Designing a minibinder for endoribonuclease YbeY

How does a small helical protein cover a surface that is both greasy and acidic? This site on endoribonuclease YbeY from Halanaerobiales sets aromatic and aliphatic side chains among aspartates and glutamates. Burying the nonpolar groups is generally favorable, while stripping water from their charged neighbors has a cost.

Target sequence: MINVEFNDQQDEIEISQEMLKLLEEVIITAAELEGYSGGEVSIAFVSNQQIKDLNNDYRDKNEVTDVLSFPIDDEMLGDIIISANRALEQADEYGHSLKRELAYLTVHGMLHLFGYDHHSKEEKKEMRQKEERVLTQLGISRD

Starting binder, 78 residues: MTREERQRAAFRRFAEGLDEALERGDDVQLLVIFNFSIEELERPHLRRFARYFLREAAGAKETPMIARLKRRARKILR

Here is the predicted structure of the unmutated complex.
Amino acid sequence: MINVEFNDQQDEIEISQEMLKLLEEVIITAAELEGYSGGEVSIAFVSNQQIKDLNNDYRDKNEVTDVLSFPIDDEMLGDIIISANRALEQADEYGHSLKRELAYLTVHGMLHLFGYDHHSKEEKKEMRQKEERVLTQLGISRD
Amino acid sequence: MTREERQRAAFRRFAEGLDEALERGDDVQLLVIFNFSIEELERPHLRRFARYFLREAAGAKETPMIARLKRRARKILR
């Protein structure tokens, strides 16, 4: 059983209980497709400024990012931090719903917890295919 | 700086950040600090940090995040 904990630390967008239930389904689906039957995952929602400050304070970076992933092990899996502001900005830029964008970032973060990366074209292609598979299975990637 | 000096300096930075985050009730900062400590601290200093966290968090209001991090700290100390 995958245990998911959510921590909403921003007030820029509303993240409803209905949305959290959907993202839990996304996490469970991604984990099952990768062969995980149990573990703990936490998701935190922050603002662009919060994630920039965290990067600056602890990784000596002054950049905004949309997702931070911290893999741990097979029992604790890891932690994911999503910039809610960046998700909203990207949804507007691409003409997608916020639902679709948050789901996409959640799958992306989960794949990082499982050890996938996107340094090469081949890795990007593999990650994109896995992301699309999860979203399609849940009916989220509708045109 | 020597490797040991860098480790002691990193420990102090993480401990200071942890104190501030606990004082403000900033669970996301706690999460981030803890994860970066795992990435940067070698085992002796990481174990010291885990013990430090458990001591300082014992008096704090328990949130789901604090409970999660306590479980992680205890696992590090096993």
């Amino acid at each position: 059983m995958i245990n998911v904990e959510f921590n909403d630390q921003q007030d820029e967008i509303e993240i409803s209980q209905e949305m959290l239930k959907l993202l839990e389904e996304v996490i469970i689906t991604a984990a099952e497709l990768e062969g995980y039957s149990g573990g703990e995952v936490s998701i935190a929602f922050v603002s662009n400024q919060q994630i920039k400050d965290l990067n600056n304070d602890y990784r000596d970076k002054n950049e905004v990012t949309d997702v931070l992933s911290f893999p741990i092990d097979d029992e604790m899996l890891g932690d994911i931090i999503i910039s809610a502001n960046r998700a909203l900005e990207q949804a507007d830029e691409y003409g997608h719903s916020l639902k679709r964008e948050l789901a996409y970032l959640t799958v992306h973060g989960m794949l990082h917890l499982f050890g996938y990366d996107h340094h090469s074209k081949e890795e990007k292609k593999e990650m994109r295919q896995k992301e699309e598979r999860v979203l399609t299975q849940l009916g989220i990637s509708r045109d | 700086m020597t490797r040991e000096e860098r480790q002691r300096a990193a420990f102090r930075r993480f401990a200071e950040g942890l104190d501030e985050a606990l004082e403000r009730g900033d669970d996301v900062q706690l999460l981030v600090i803890f994860n970066f400590s795992i990435e940067e601290l070698e085992r002796p200093h990481l174990r010291r940090f885990a013990r430090y966290f458990l001591r300082e968090a014992a008096g704090a209001k328990e949130t789901p995040m604090i409970a999660r991090l306590k479980r992680r700290a205890r696992k590090i100390l096993r």

All structures and outcomes here are computed predictions rather than measurements, and real binding may differ.

The binder meets the target mainly through its second and fourth helices. Each candidate makes one or two swaps in the current lead, meaning the best design so far, and is compared with it. The starting binder is the first lead.

1. Carrying N35Y, the binder is predicted to bind about as well as the current lead. Asn35, on binder helix 2, rests against target Phe70 and hydrogen bonds to target Asp79. Tyrosine gives up that bond and reaches target Pro71, while binder Glu39 loses its contacts. Gains and losses may cancel, and the swap is not kept.

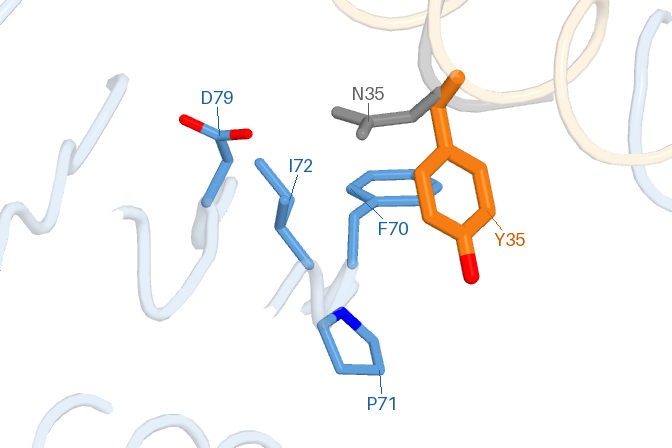
N35Y, with the old side chain gray, the new one orange, and target Phe70, Pro71, Ile72 and Asp79 blue. Only one of the repeated predictions is pictured each time, with dashes for its possible hydrogen bonds; some don't hold up in repeat predictions, and the text doesn't count them.

2. For N35W, modelled binding stays about level with the current lead. Tryptophan touches target Phe70 without bonding to Asp79, and binder Phe14, Phe36 and Glu39 each lose a contact. Neither large ring offers a net advantage here, so Asn35 stays.

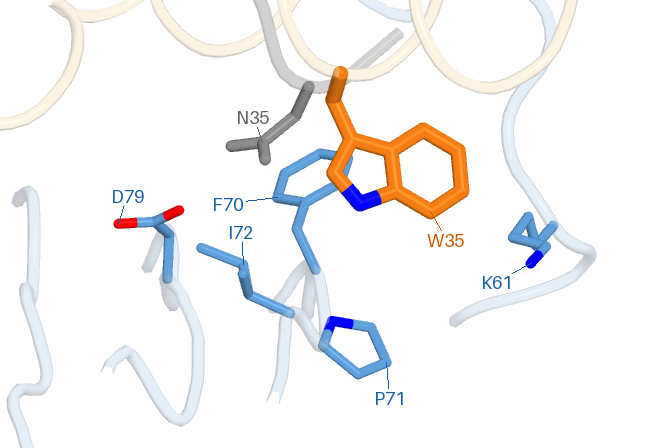
N35W beside target Lys61, Phe70, Pro71, Ile72 and Asp79.

3. Within the binder, F36Y and R68V together sharply decrease predicted affinity. In the lead, Phe36 on helix 2 lies against target Tyr58, Arg59 and Phe70, while Arg68 on helix 4 pairs with target Glu40 and Asp79. The candidate cannot be placed reliably on the target, so there are no new contacts to interpret. This result alone cannot divide the blame, and both swaps are dropped.

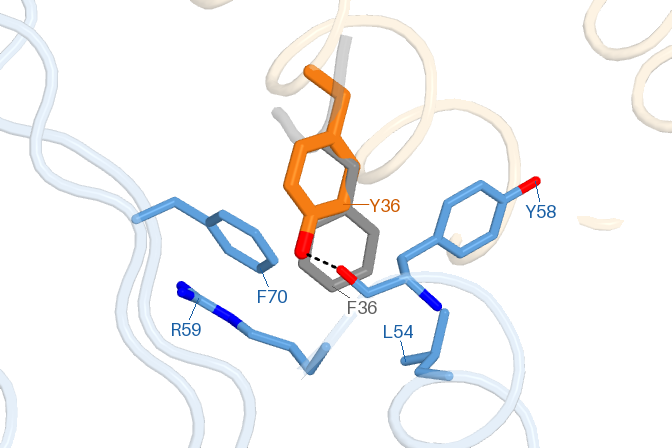
F36Y with target Leu54, Tyr58, Arg59 and Phe70.

4. The computed outcome of E39R is a complex of much the same stability. Glu39, on binder helix 2, forms a salt bridge with target Arg59 and leans on target Phe70; arginine keeps only the latter contact. Tolerance of a charge reversal suggests that this bridge is worth little. The lead is unchanged.

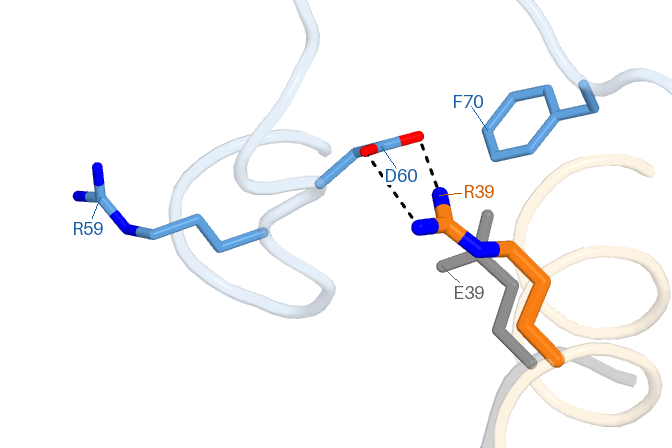
E39R near target Arg59, Asp60 and Phe70.

5. Given K75R, binding is expected to be essentially unaltered. Lys75, on binder helix 4, already pairs with target Asp73 and Glu75. Arginine preserves the charge and both bridges, and its added contact with target Met76 brings no evident benefit. Lys75 remains.

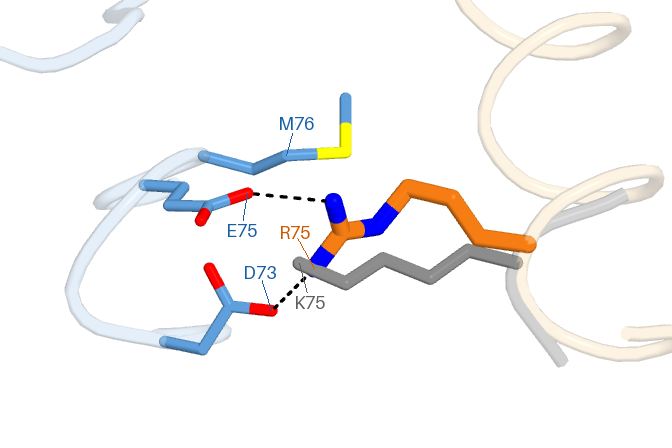
K75R alongside target Asp73, Glu75 and Met76.

6. With F14Y, the binder roughly matches the current lead in predicted binding. Phe14 reaches from binder helix 1 to target Tyr58, whereas tyrosine makes no lasting contact with the target. That ring contact therefore seems peripheral, and the swap is left behind.

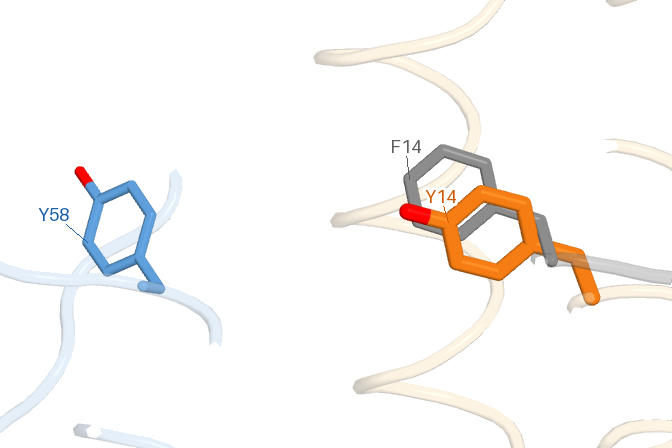
F14Y shown with target Tyr58.

7. For Q29R, predicted binding improves on the current lead. Gln29, on binder helix 2, only grazes target Leu54 and Tyr58. Arginine lies against Leu54 and forms a salt bridge with target Asp57. It probably suits this spot because its hydrocarbon stem can cover a nonpolar residue while its charged tip reaches an acid. This candidate becomes the lead.

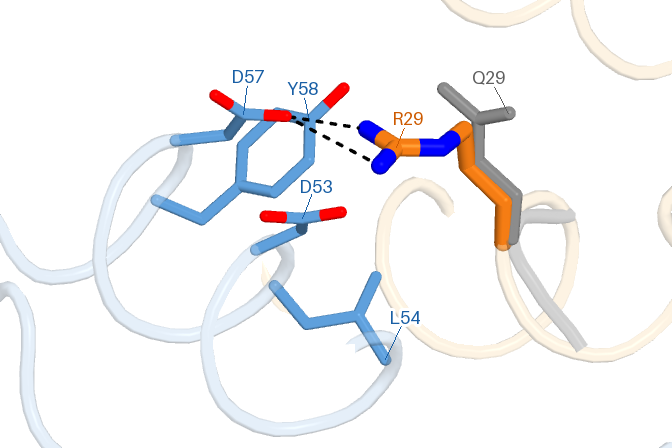
Q29R beside target Asp53, Leu54, Asp57 and Tyr58.

8. Within the binder, R71K makes little difference to predicted affinity. Arg71, on helix 4, forms a salt bridge with target Glu40. Lysine retains it, adds another to target Glu75 and touches target Met76. Either cation appears to serve, and a longer list of contacts need not mean a better design. Arg71 stays.

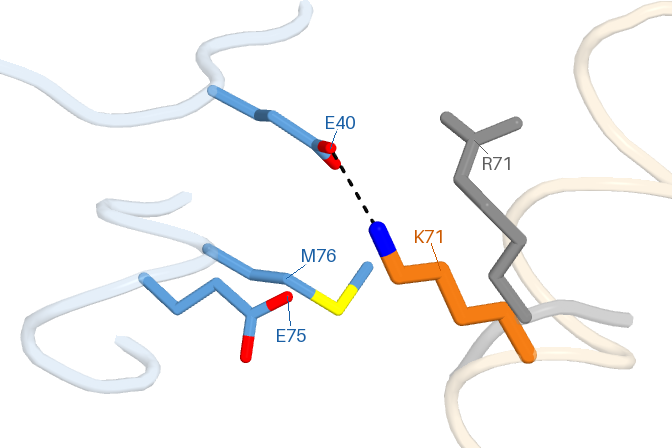
R71K with target Glu40, Glu75 and Met76.

9. The modelled effect of R71N is to destabilize the complex. Asparagine is short and neutral, and it loses the bridge to target Glu40 without finding another steady partner. Set beside the lysine result, this suggests that binder position 71 needs charge, reach or both. The swap is discarded.

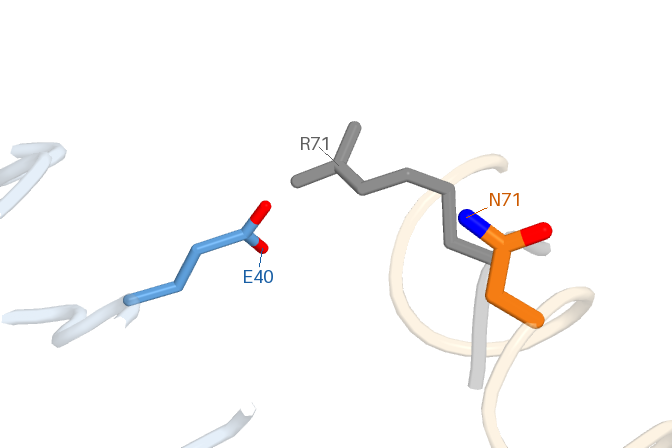
R71N shown with target Glu40.

10. Given R71Q, the model expects diminished binding. Glutamine is one carbon longer than asparagine, yet it merely brushes target Glu40 and Met76 and cannot replace the salt bridge. Both amides fall short where both cations serve, which points to a positive charge on a long side chain. The lead keeps Arg71.

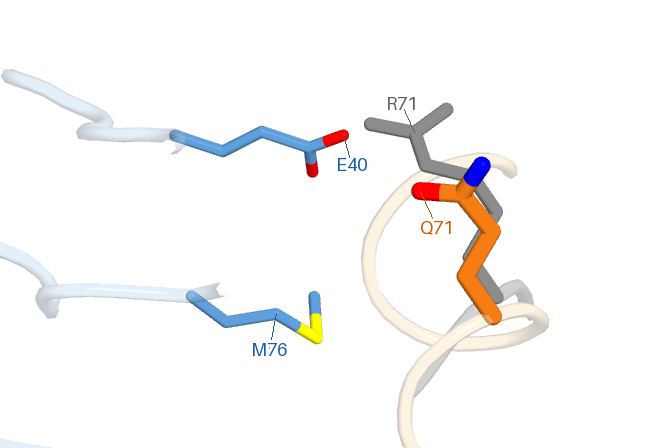
R71Q near target Glu40 and Met76.

11. Carrying I33P, the binder is severely impaired in predicted binding. Isoleucine and proline both touch target Tyr58, so the contacts do not explain the loss. The likely cause lies in the backbone: proline has no amide hydrogen to donate and may distort binder helix 2, which presents much of the interface. Ile33 is retained.

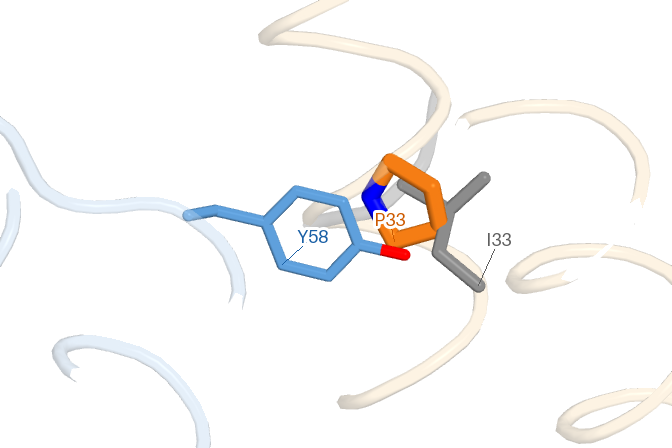
I33P beside target Tyr58.

12. For R68V alone, computed binding deteriorates greatly. Binder Arg68 bridges target Glu40 and Asp79, lies against Ser42 and Met76, and hydrogen bonds to the backbone of Gly78. Valine, small and uncharged, replaces this whole network with a touch on target Glu5, and is rejected. This swap could by itself account for candidate 3, leaving the effect of F36Y unknown.

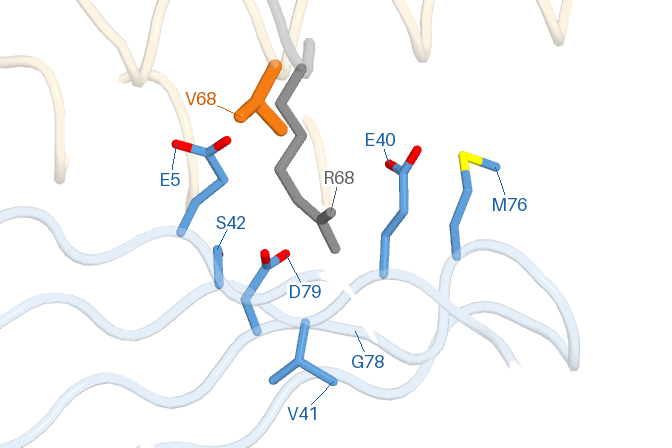
R68V with target Glu5, Glu40, Ser42, Met76, Gly78 and Asp79.

13. Within the binder, D27E and K75R together leave predicted affinity about where it is. Asp27, on helix 2, scarcely reaches target Asn7 and Gln9, while the longer glutamate hydrogen bonds to Asn7. Binder Arg75 again keeps the bridges to target Asp73 and Glu75 and touches Met76. The new hydrogen bond may only replace one to water. Neither swap is adopted.

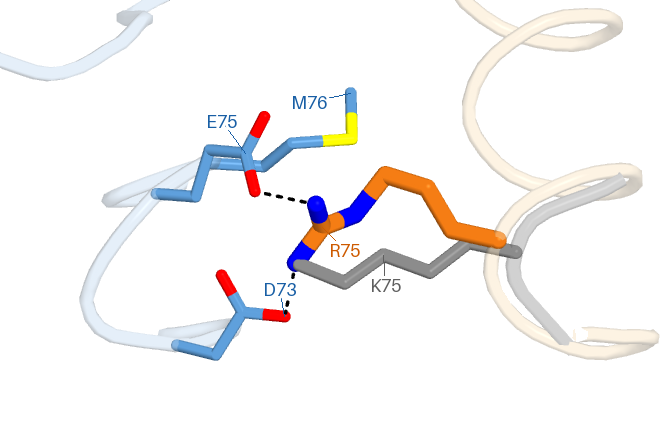
K75R with target Asp73, Glu75 and Met76.

14. The predicted outcome of F36M with K75L is a complex about as stable as before. Binder Met36 keeps the contacts with target Tyr58 and Phe70 but not Arg59, and binder Arg29 now also meets Tyr58. Binder Leu75 trades the bridges to target Asp73 and Glu75 for contact with Met76. Neither the ring nor those bridges appear essential, although opposing effects could be hidden in the pair. The lead stands.

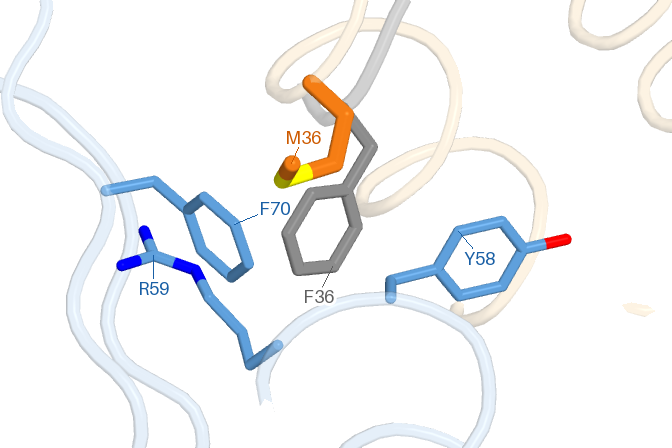
F36M beside target Tyr58, Arg59 and Phe70.

15. Given E39L, expected binding is much the same. In the current lead, binder Glu39 only skims target Phe70, and leucine finds no consistent partner; binder Arg68 also loses its touch on target Met76. Acidic, basic and nonpolar side chains have now fared alike at position 39, suggesting a minor role. Glu39 stays.

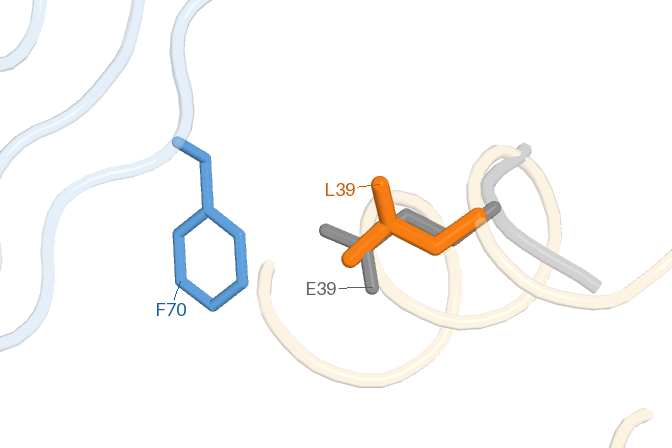
E39L shown with target Phe70.

16. Carrying I38V, the binder is predicted to bind better than the current lead. Neither side chain at this helix 2 position makes sustained contact with the target. Elsewhere, binder Leu31 loses contact with target Ile81, and binder Arg72 loses its bridge to target Asp79. The contacts do not explain the gain, though a smaller side chain might let the helices settle differently. Val38 joins Arg29 in the lead.

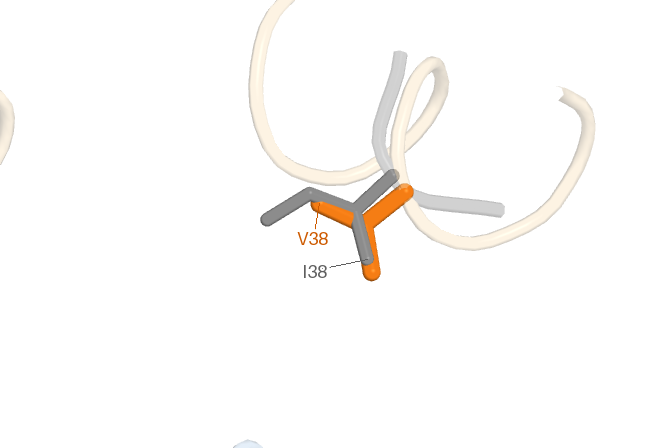
I38V, with no target residue close enough to be drawn.

17. For F36V with R72H, modelled binding improves greatly. Binder Val36 still meets target Tyr58 and Phe70 but leaves Arg59. His72, on binder helix 4, rests against target Ile72 and Met76, as the arginine does. Elsewhere, binder Leu31 regains target Ile81, binder Met65 meets target Gln9, and binder Arg68 gains a hydrogen bond to target Ser42. The smaller side chains may let both helices seat more snugly, but neither swap can be credited alone. Both enter the lead.

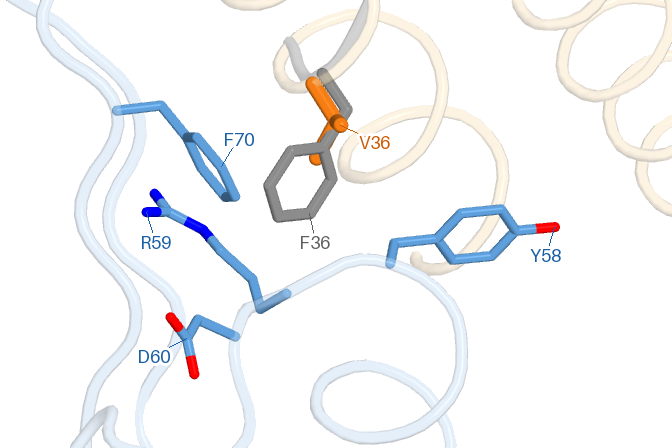
F36V with target Tyr58, Arg59, Asp60 and Phe70.

18. Within the binder, H72I decreases predicted affinity. Isoleucine touches target Ile72 and Met76 just as histidine does, but binder Arg68 loses its hydrogen bond to target Ser42. Shape may matter more than greasiness here, with a flat ring accommodating the neighboring network better than a branched chain. His72 is kept.

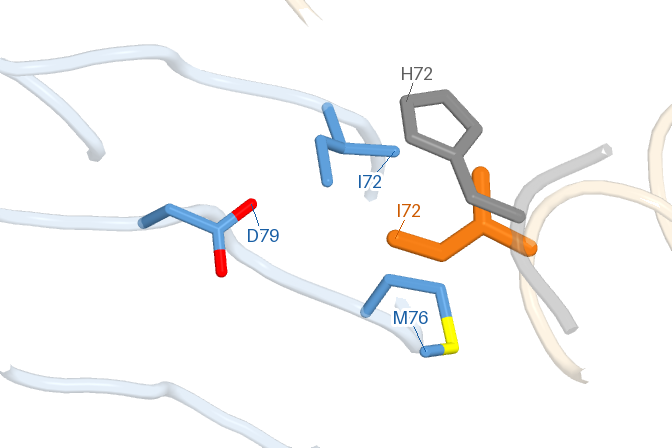
H72I beside target Ile72, Met76 and Asp79.

19. The computed outcome of I33M is little change in the stability of the complex. Methionine preserves the contact with target Tyr58, and binder Val32 gains one with target Ile81. Tolerance of this helix-friendly residue supports the idea that the trouble with proline lies in the backbone. The lead retains Ile33.

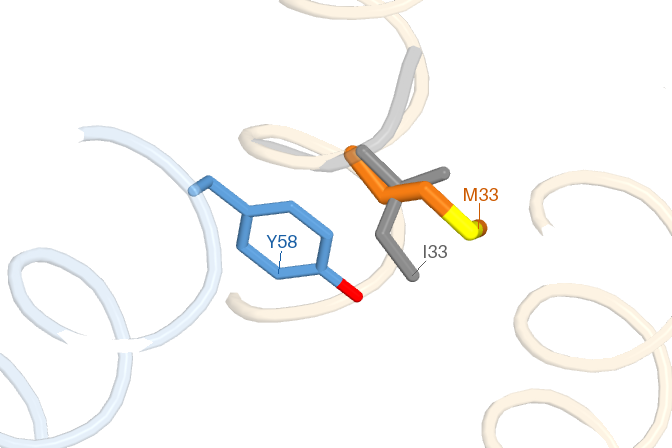
I33M shown with target Tyr58.

The best design overall is candidate 17, which carries Q29R, F36V, I38V and R72H. It is predicted to bind far better than the starting binder, and its interface is modelled with confidence.

Final sequence: MTREERQRAAFRRFAEGLDEALERGDDVRLLVIFNVSVEELERPHLRRFARYFLREAAGAKETPMIARLKRHARKILR

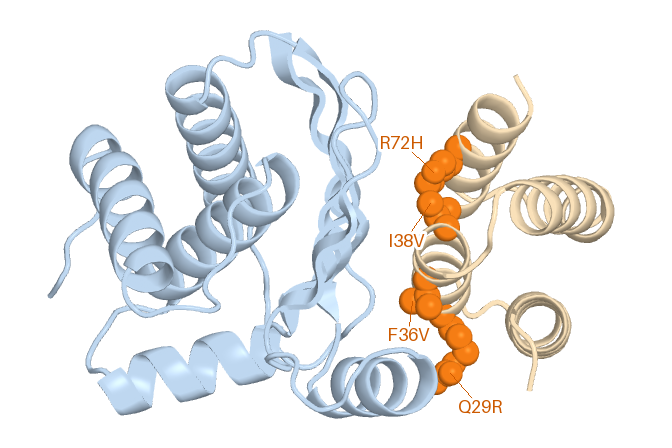
The whole final complex, with the target pale blue, the binder pale orange and the side chains that differ from the start as orange spheres.

What does this target want from a binder? Along binder helix 2, the predictions favor modestly sized nonpolar side chains. Val28, Leu31, Val32, Ile33 and Val36 together cover target Val46, Leu54, Tyr58, Phe70 and Ile81. Binder Arg29 extends that cover and pairs with target Asp57. Large rings bring no advantage over binder Asn35, and valine is preferred to isoleucine at binder position 38, apparently for indirect reasons.

Along binder helix 4, the predictions favor long, positively charged side chains in particular places: Arg68 between target Glu40 and Asp79, and arginine or lysine at position 71, also facing Glu40. Binder position 72 does best with histidine against target Ile72 and Met76, a choice tested only alongside Val36. Salt bridges differ in apparent value, since those from binder positions 39 and 75 can be given up with little predicted change, the latter as part of a double swap.

The changes to avoid, according to the predictions, are proline within binder helix 2, a small nonpolar residue in place of Arg68, neutral amides at position 71 and isoleucine at position 72.